# Designing a minibinder for a ribosomal RNA adenine methylase transferase domain protein

The target is the ribosomal RNA adenine methylase transferase N-terminal domain-containing protein from Candidatus Beckwithbacteria.

Target sequence: MRKSILYNQNFFKDQRLVELIVRRLNIGPNDFVYEIGPGRGMITRELAKTAGKVVAVEIDPRLCLHLQVEFTANPQVKIINADWLNYRVPESNYKVFANIPFNLTAKIVNRLVTDRKFMEAFLVV

Starting binder: DEEDIEVLEENVFRLRVKTSDGQVIYFTGNAKSLVILGIILLIAKETGAIKDEDFHRIADQVAERVIELVKEGKIDLKKTLKEILEALQ

Co-folded model of the target and the binder:
């Protein structure tokens, strides 16, 4: 809670900056994207427009349910209630987007480089 | 690329890190984030995720950029390190 203030407040208060970040993701219709911690879905909505498939992993069950309802009409988007650090990823060759608190960034990076299943990762710190 | 750090906008930086196996990780953040990324790079080096030469090149560029931002008054390094330590509790 308190620690989330360090890592992302300015990025999601500025719509122009959100659009800049999304444009730099280099994600298209042939890409499979894991989103770690979608929150209220600001980036998820943009990914739904451009990616071939999105799996968003959200640890908060209330946020997860809210997003599942929102994306009911988007079959390419799946919202899973899980802790990414304990979630066994069955796929390979995916891209990653995450906007997460500092204290979790190192753990997520360590897992990504240990698993070696992703192609590109885009982490907001 | 000539530099591993790209300026996307005033106070928005993107760091590009290529792993030993050819994966690419982009970190996007503000000036404070560059200090945090130094810590993350050390972890990546200790785990063998990046080559020693890539670590040194990237770390040099991060350090150079942080020094510039401190000189420009855009980073208070002591305050930033204190905030990072507090967040790790």
């Amino acid at each position: 809670m308190r620690k989330s203030i360090l890592y992302n407040q300015n990025f999601f208060k500025d719509q122009r900056l959100v659009e800049l970040i999304v444009r730099r993701l280099n994600i298209g219709p042939n890409d499979f994207v894991y989103e770690i911690g979608p929150g209220r879905g600001m980036i998820t909505r943009e990914l739904a427009k451009t990616a071939g498939k999105v799996v968003a992993v959200e640890i908060d069950p209330r946020l997860c349910l809210h997003l599942q309802v929102e994306f009911t009409a988007n079959p390419q988007v799946k919202i899973i209630n899980a802790d990414w650090l304990n979630y066994r990823v069955p796929e390979s060759n995916y891209k990653v987007f995450a906007n997460i608190p500092f204290n979790l960034t190192a753990k997520i990076v360590n897992r990504l480089v240990t698993d070696r299943k992703f192609m590109e990762a885009f982490l907001v710190v | 690329d000539e530099e591993d750090i790209e300026v996307l906008e005033e106070n928005v930086f993107r760091l590009r890190v290529k792993t030993s196996d050819g994966q690419v990780i982009y970190f996007t953040g503000n000036a404070k984030s560059l200090v945090i990324l130094g810590i993350i790079l050390l972890i990546a080096k200790e785990t063998g995720a990046i080559k020693d030469e890539d670590f040194h090149r990237i770390a040099d560029q991060v350090a150079e950029r942080v020094i510039e931002l401190v000189k420009e008054g855009k980073i208070d390094l002591k305050k930033t390190l204190k905030e990072i330590l507090e967040a790790l509790q």

All structures and binding effects here are computed rather than measured.

## The binder's first helix and nearby loops

The first candidate has glutamate in place of binder Ile43, which grazes target Ala106 from helix 1, and valine in place of loop residue Ala49, which rests on target Val113. The binder is now predicted to bind more readily, and this becomes the current lead. Both positions keep their partners. Valine may fit hydrophobic Val113 more snugly, but the contacts do not separate the substitutions.

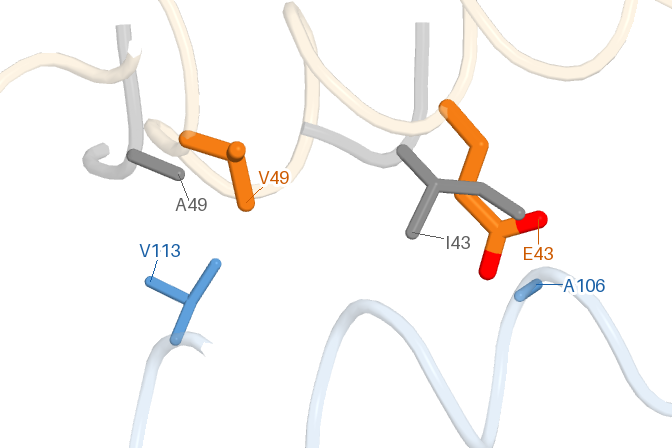
Binder Glu43 and Val49 near target Ala106 and Val113, with old side chains gray, new ones orange and target residues blue. Throughout, dashed lines are the polar contacts of just the one model drawn; the discussion ignores those that don't recur across predictions.

Next come glutamate in place of binder Asp21, a loop residue salt-bridged to target Arg116, and threonine in place of Ile40, which packs against target Phe102, Thr105 and Val125 from helix 1. The pair likely favors complex formation strongly and is carried into the current lead. Glu21 only brushes Arg116, and Thr40 only brushes Phe102. Binder Val49 leaves target Val113, but Thr19 reaches it, and binder Leu8 meets target Leu20. Perhaps the smaller threonine lets the whole binder settle better.

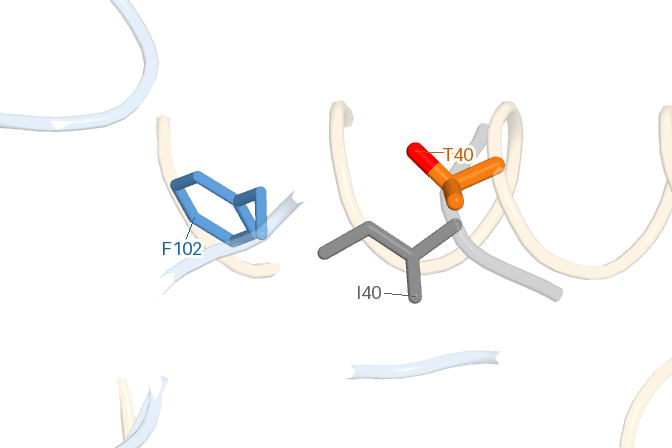
Threonine in place of Ile40 near target Phe102, with the old binder laid onto the new pose.

## The start of the binder's third strand

This candidate puts aspartate back in place of binder Glu21, which grazes target Arg116, and asparagine in place of Gln23, which lies against target Phe118. The computed effect on binding is neutral, so the current lead stays. The salt bridge returns and Asn23 keeps Phe118, while binder Val24 loses its backbone hydrogen bond to target Met119. A shorter amide seems adequate here.

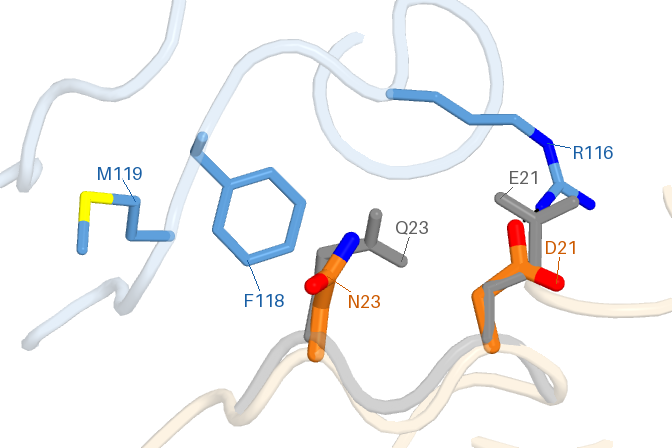
Binder Asn23 and Asp21 with target Arg116, Phe118 and Met119.

Now take glutamate in place of binder Gln23, again beside target Phe118, with serine in place of terminal Gln89, which skims target Arg2. The binder is expected to bind far less readily, so neither is kept. Glu23 holds Phe118 and adds a salt bridge to target Arg116, while Ser89 has no lasting contact. A charge beside an aromatic ring may cost more in lost hydration than the bridge repays, though Ser89 could contribute.

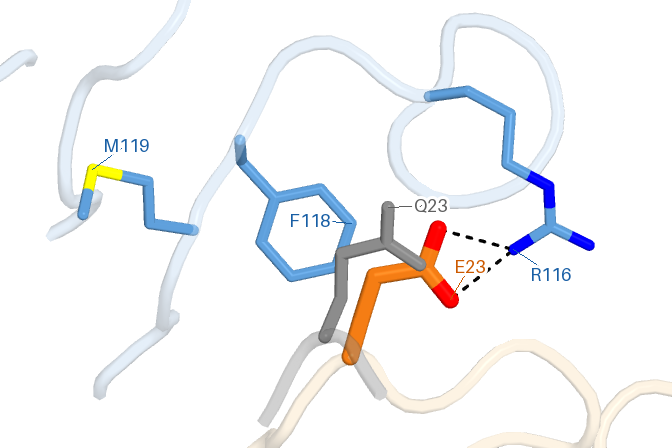
Glutamate in place of Gln23, with target Arg116, Phe118 and Met119.

## The paired strand and surrounding helices

Here isoleucine goes in place of binder Phe55, which packs from helix 2 against target Ala106, Val109 and Asn110. Asparagine goes in place of Ile84, a helix 3 residue with no stable target contact. These likely disfavor complex formation and are dropped. Ile55 keeps Val109 and Asn110 but trades Ala106 for Val113, and Asn84 stays clear of the target. The ring may cover this helix better, or polar Asn84 may weaken the binder's own packing.

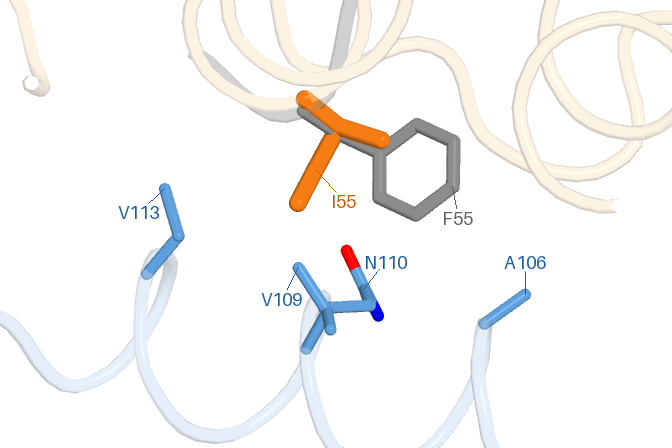
Isoleucine in place of Phe55, with target Ala106, Val109, Asn110 and Val113.

The next candidate has threonine in place of binder Val24, whose backbone pairs with target Met119 and Ala121. It also has alanine in place of Ser33 in helix 1, which packs against target Val125 and hydrogen-bonds to its backbone. The modelled effect is strongly detrimental, and the current lead stands. Thr24 bonds only to Ala121, and Ala33 cannot make the serine's bond. The pose shifts, pulling binder Leu37 and Leu41 off target Thr105 and Ala106. The hydroxyl may be a positioning anchor.

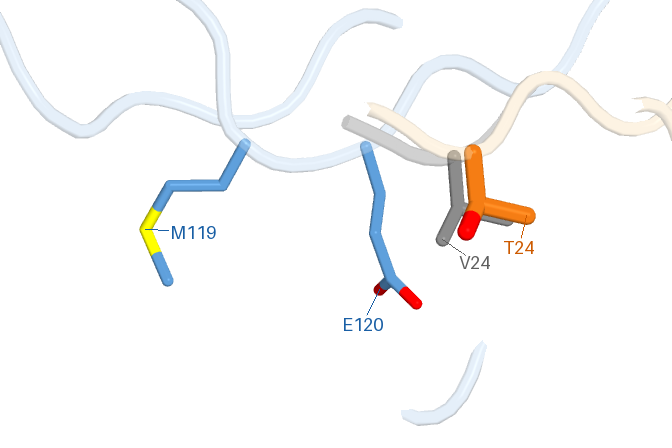
Threonine in place of Val24, with target Met119 and Glu120.

Another candidate restores starting residues: aspartate in place of binder Glu21, beside target Arg116, and isoleucine in place of Glu43, which now has no consistent target contact. The binder is predicted to bind about as before, leaving the current lead unchanged. Asp21 regains its salt bridge, and Ile43 stays off the target. By inference, the earlier gains owe more to Thr40 and Val49 than to the glutamates.

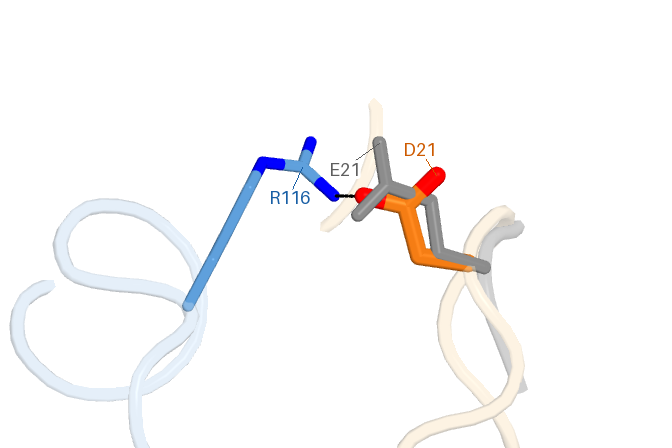
Aspartate in place of Glu21, with target Arg116.

Phenylalanine then goes in place of both binder Tyr26 and Leu88. Tyr26 pairs its backbone with target Ala121 and Leu123 and leans on Phe122, while Leu88 in helix 3 grazes target Met1 and Ile5. The pair likely disfavors complex formation by a wide margin and is set aside. Phe26 keeps the tyrosine's contacts, and Phe88 meets target Phe102 and Asn103. The pose moves, and binder Leu37, Leu41 and Ile50 lose packing on the target helix. The bulkier Phe88 may pry them away, though the missing tyrosine hydroxyl could also matter.

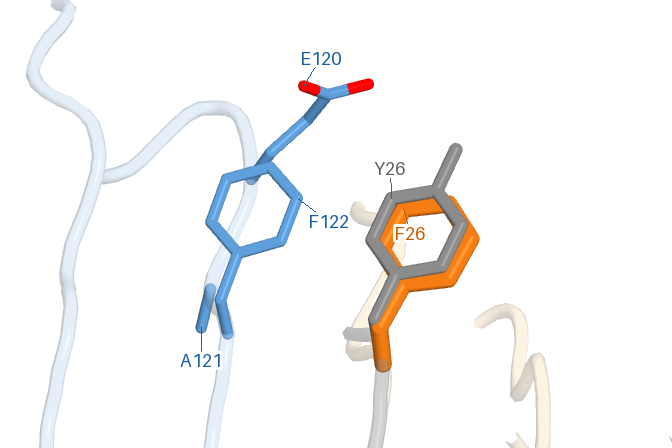
Phenylalanine in place of Tyr26, with target Glu120, Ala121 and Phe122.

Next is tyrosine in place of binder Gln23, the neighbor of target Phe118, plus asparagine in place of Ile58, which lightly touches target Val109 and Val113 from helix 2. The predicted effect is highly detrimental, so neither carries forward. Tyr23 packs on Phe118 and target Arg116 and bonds to the latter's backbone, but the binder's Val24 bond and Thr19 packing at target Met119 and Val113 are lost. Asn58 only skims Val113. The ring may crowd this corner, or asparagine may suit its hydrophobic surroundings poorly.

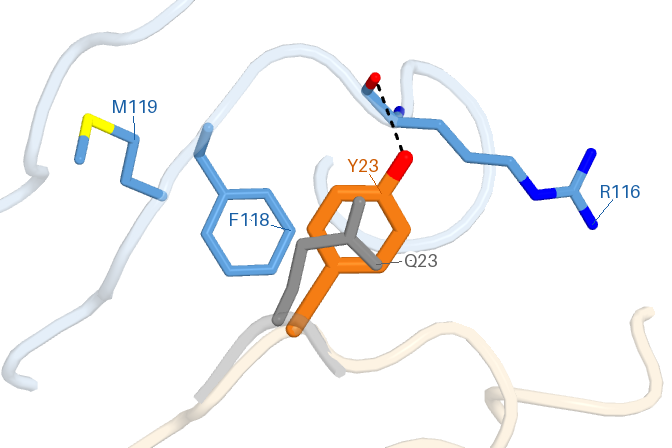
Tyrosine in place of Gln23, with target Arg116, Phe118 and Met119.

This candidate carries valine in place of binder Ser33, the hydrogen-bond partner of target Val125, and glycine in place of Ile84, which sits off the target. The binder is expected to bind much less readily, and the current lead remains. Val33 packs on Val125 without the bond, and Gly84 makes no steady contact. As with alanine at 33, the pose shifts and binder Leu37 and Leu41 lose their hold. That points again to the hydroxyl, although glycine may also destabilize helix 3.

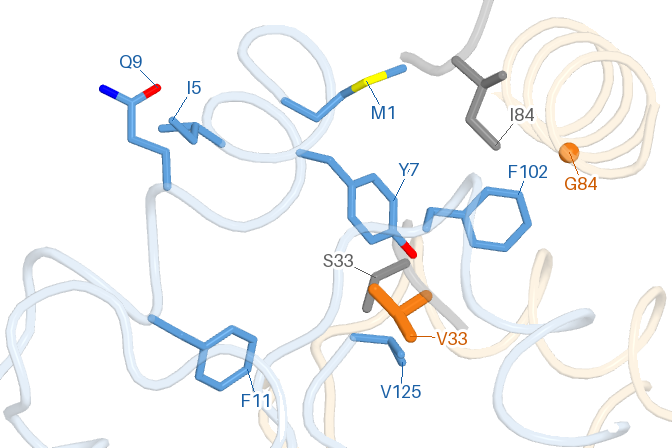
Binder Val33 and Gly84, with target residues including Ile5, Phe11, Phe102 and Val125.

Now consider aspartate in place of binder Phe27, which packs from strand 3 against target Val109 and Leu123, and lysine in place of Leu34, which brushes target Val125 from helix 1. These likely disfavor complex formation severely and are discarded. The complex cannot be modelled with confidence, so the new contacts are unknown. Charges at these hydrophobic positions plausibly disrupt the interface, the binder's fold or both.

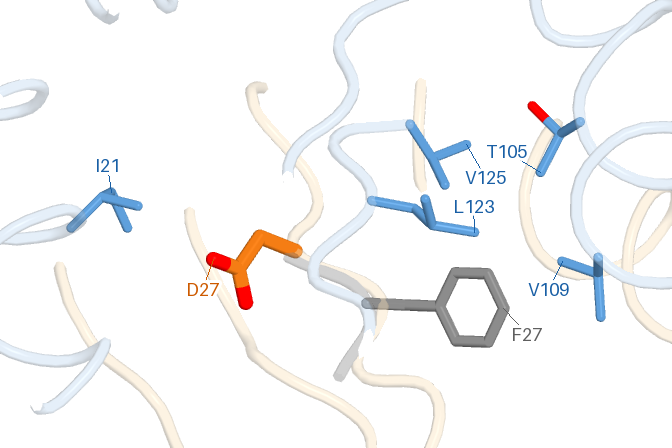
Aspartate in place of Phe27, with target Ile21, Thr105, Val109, Leu123 and Val125.

## Along the target helix and the interface rim

Glutamate goes in place of binder Ile50, a loop residue against target Ala106 and Asn110, and asparagine in place of His56, which has no regular target contact from helix 2. The computed effect is neutral, and the current lead is retained. Glu50 gives up Ala106 but hydrogen-bonds to Asn110, while Asn56 remains off the target. This loop may be exposed enough to accept a charge.

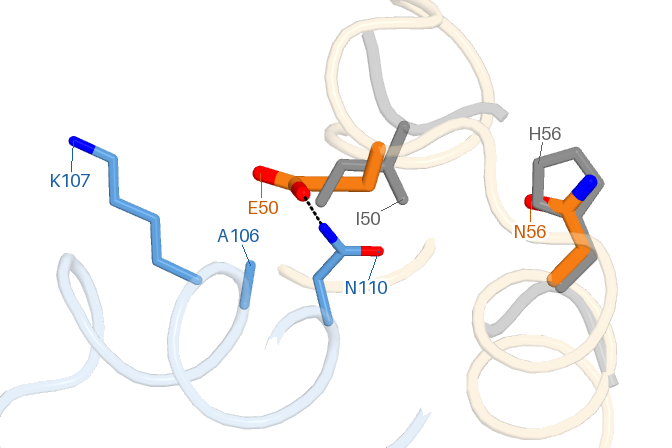
Binder Glu50 and Asn56, with target Ala106, Lys107 and Asn110.

The next candidate has threonine in place of binder Leu41, which rests on target Ala106, and asparagine in place of loop residue Asp52, which rests on target Thr114. The binder is predicted to bind much as before, so these are not adopted. Thr41 loses steady contact, while Asn52 hydrogen-bonds to Thr114. Either the changes offset each other or neither contact matters much.

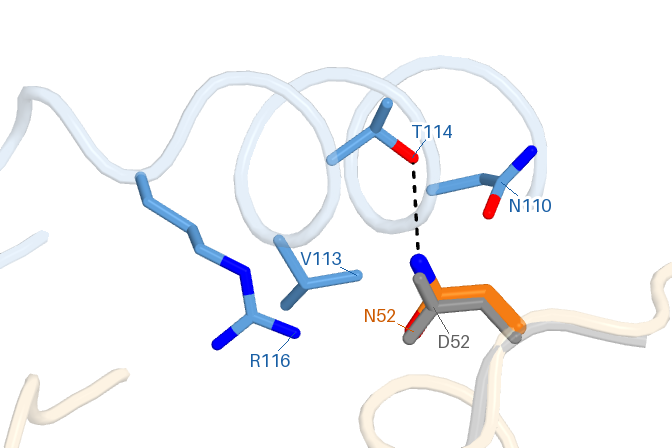
Asparagine in place of Asp52, with target Asn110, Val113, Thr114 and Arg116.

Then come methionine in place of binder Gly29, which grazes target Phe11 and Val125 from strand 3, and tyrosine in place of Leu41, beside target Ala106. Together they likely disfavor complex formation, and the current lead holds. Met29 packs on Val125. Tyr41 hydrogen-bonds to target Thr105 and Ala106 and reaches Val109. However, binder Ser33 loses Val125 entirely and Leu37 leaves Thr105, so the added bulk seems to displace more useful contacts.

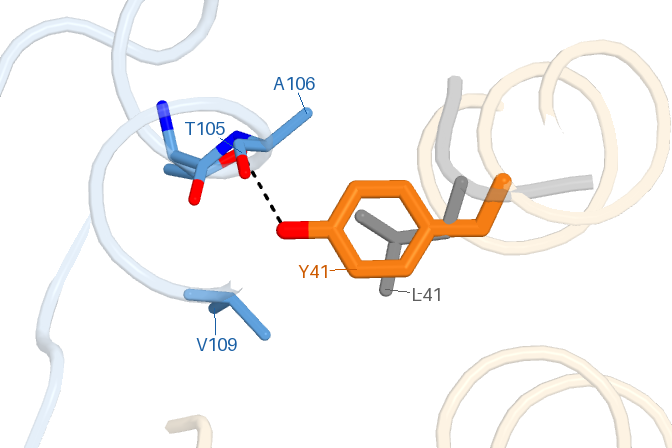
Tyrosine in place of Leu41, with target Thr105, Ala106 and Val109.

Here lysine goes in place of binder Glu21, near target Arg116, and aspartate in place of Ile50, against target Ala106 and Asn110. The modelled effect is neutral, and neither is kept. Lys21 still just skims Arg116, and Asp50 has no lasting contact. Even charge reversal at 21 is tolerated, suggesting that these loop side chains contribute little.

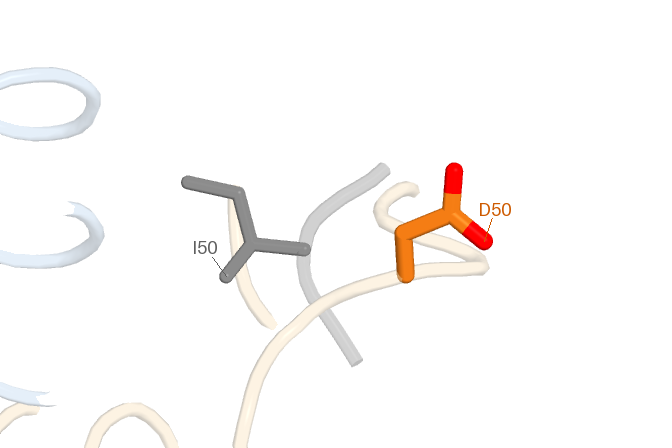
Aspartate in place of Ile50, with the old binder laid onto the new pose.

Another pairing is arginine in place of binder Ala44, which grazes target Ala106 from helix 1, and phenylalanine in place of Ala87, which grazes target Asn8 from helix 3. The binder is expected to bind about as readily, so the current lead stays. Arg44 still only brushes Ala106, while Phe87 packs on target Leu6. Both sites appear to have spare room, with little reward for filling it.

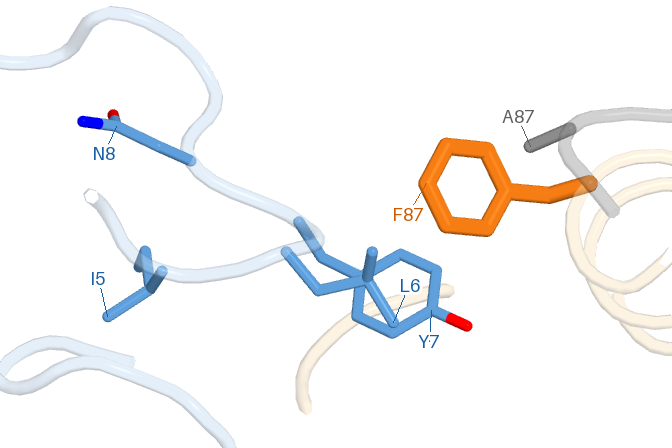
Phenylalanine in place of Ala87, with target Ile5, Leu6, Tyr7 and Asn8.

## What the target wants from a binder

The best design is the second candidate, carrying Glu21, Thr40, Glu43 and Val49. It is predicted to bind far better than the starting binder, with a confidently modelled interface.

Final binder: DEEDIEVLEENVFRLRVKTSEGQVIYFTGNAKSLVILGITLLEAKETGVIKDEDFHRIADQVAERVIELVKEGKIDLKKTLKEILEALQ

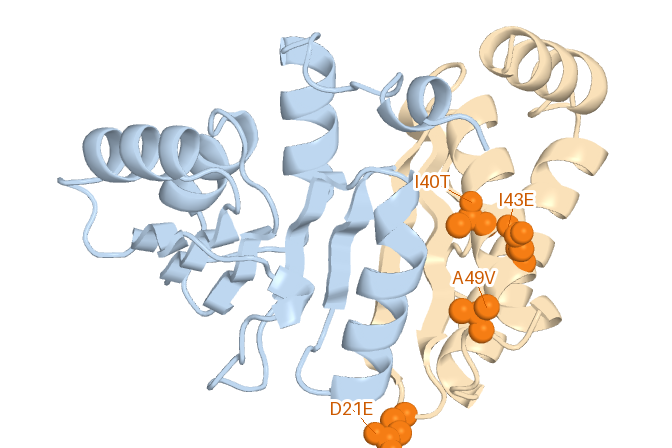
The final complex, with the target pale blue, the binder pale orange and side chains that differ from the start as orange spheres.

The predictions favor a binder strand, residues 24 to 28, that pairs with the target backbone from Met119 to Val125. Hydrophobic binder Ile25 and Phe27 cover target Leu123 and its neighbors, while Leu37 and Phe55 lie against the target helix spanning Thr105 to Asn110. Binder Glu6 and Glu9 form salt bridges with target Arg24 and Arg16, though neither was varied.

Because substitutions came in pairs, individual preferences are inferences. On the binder, the models favor serine at 33 to bond with target Val125, a modest neutral amide at 23 and a small side chain such as threonine at 40. Loop positions 21 and 50 tolerate charge. The predictions argue against charges at 27 and 34, added bulk at 29, 41 and 88, and loss of hydrophobic side chains at 58 and 84. They show no benefit from extra bonds to target Arg116, and they disfavor new contacts that come at the cost of the first helix's seating on the target.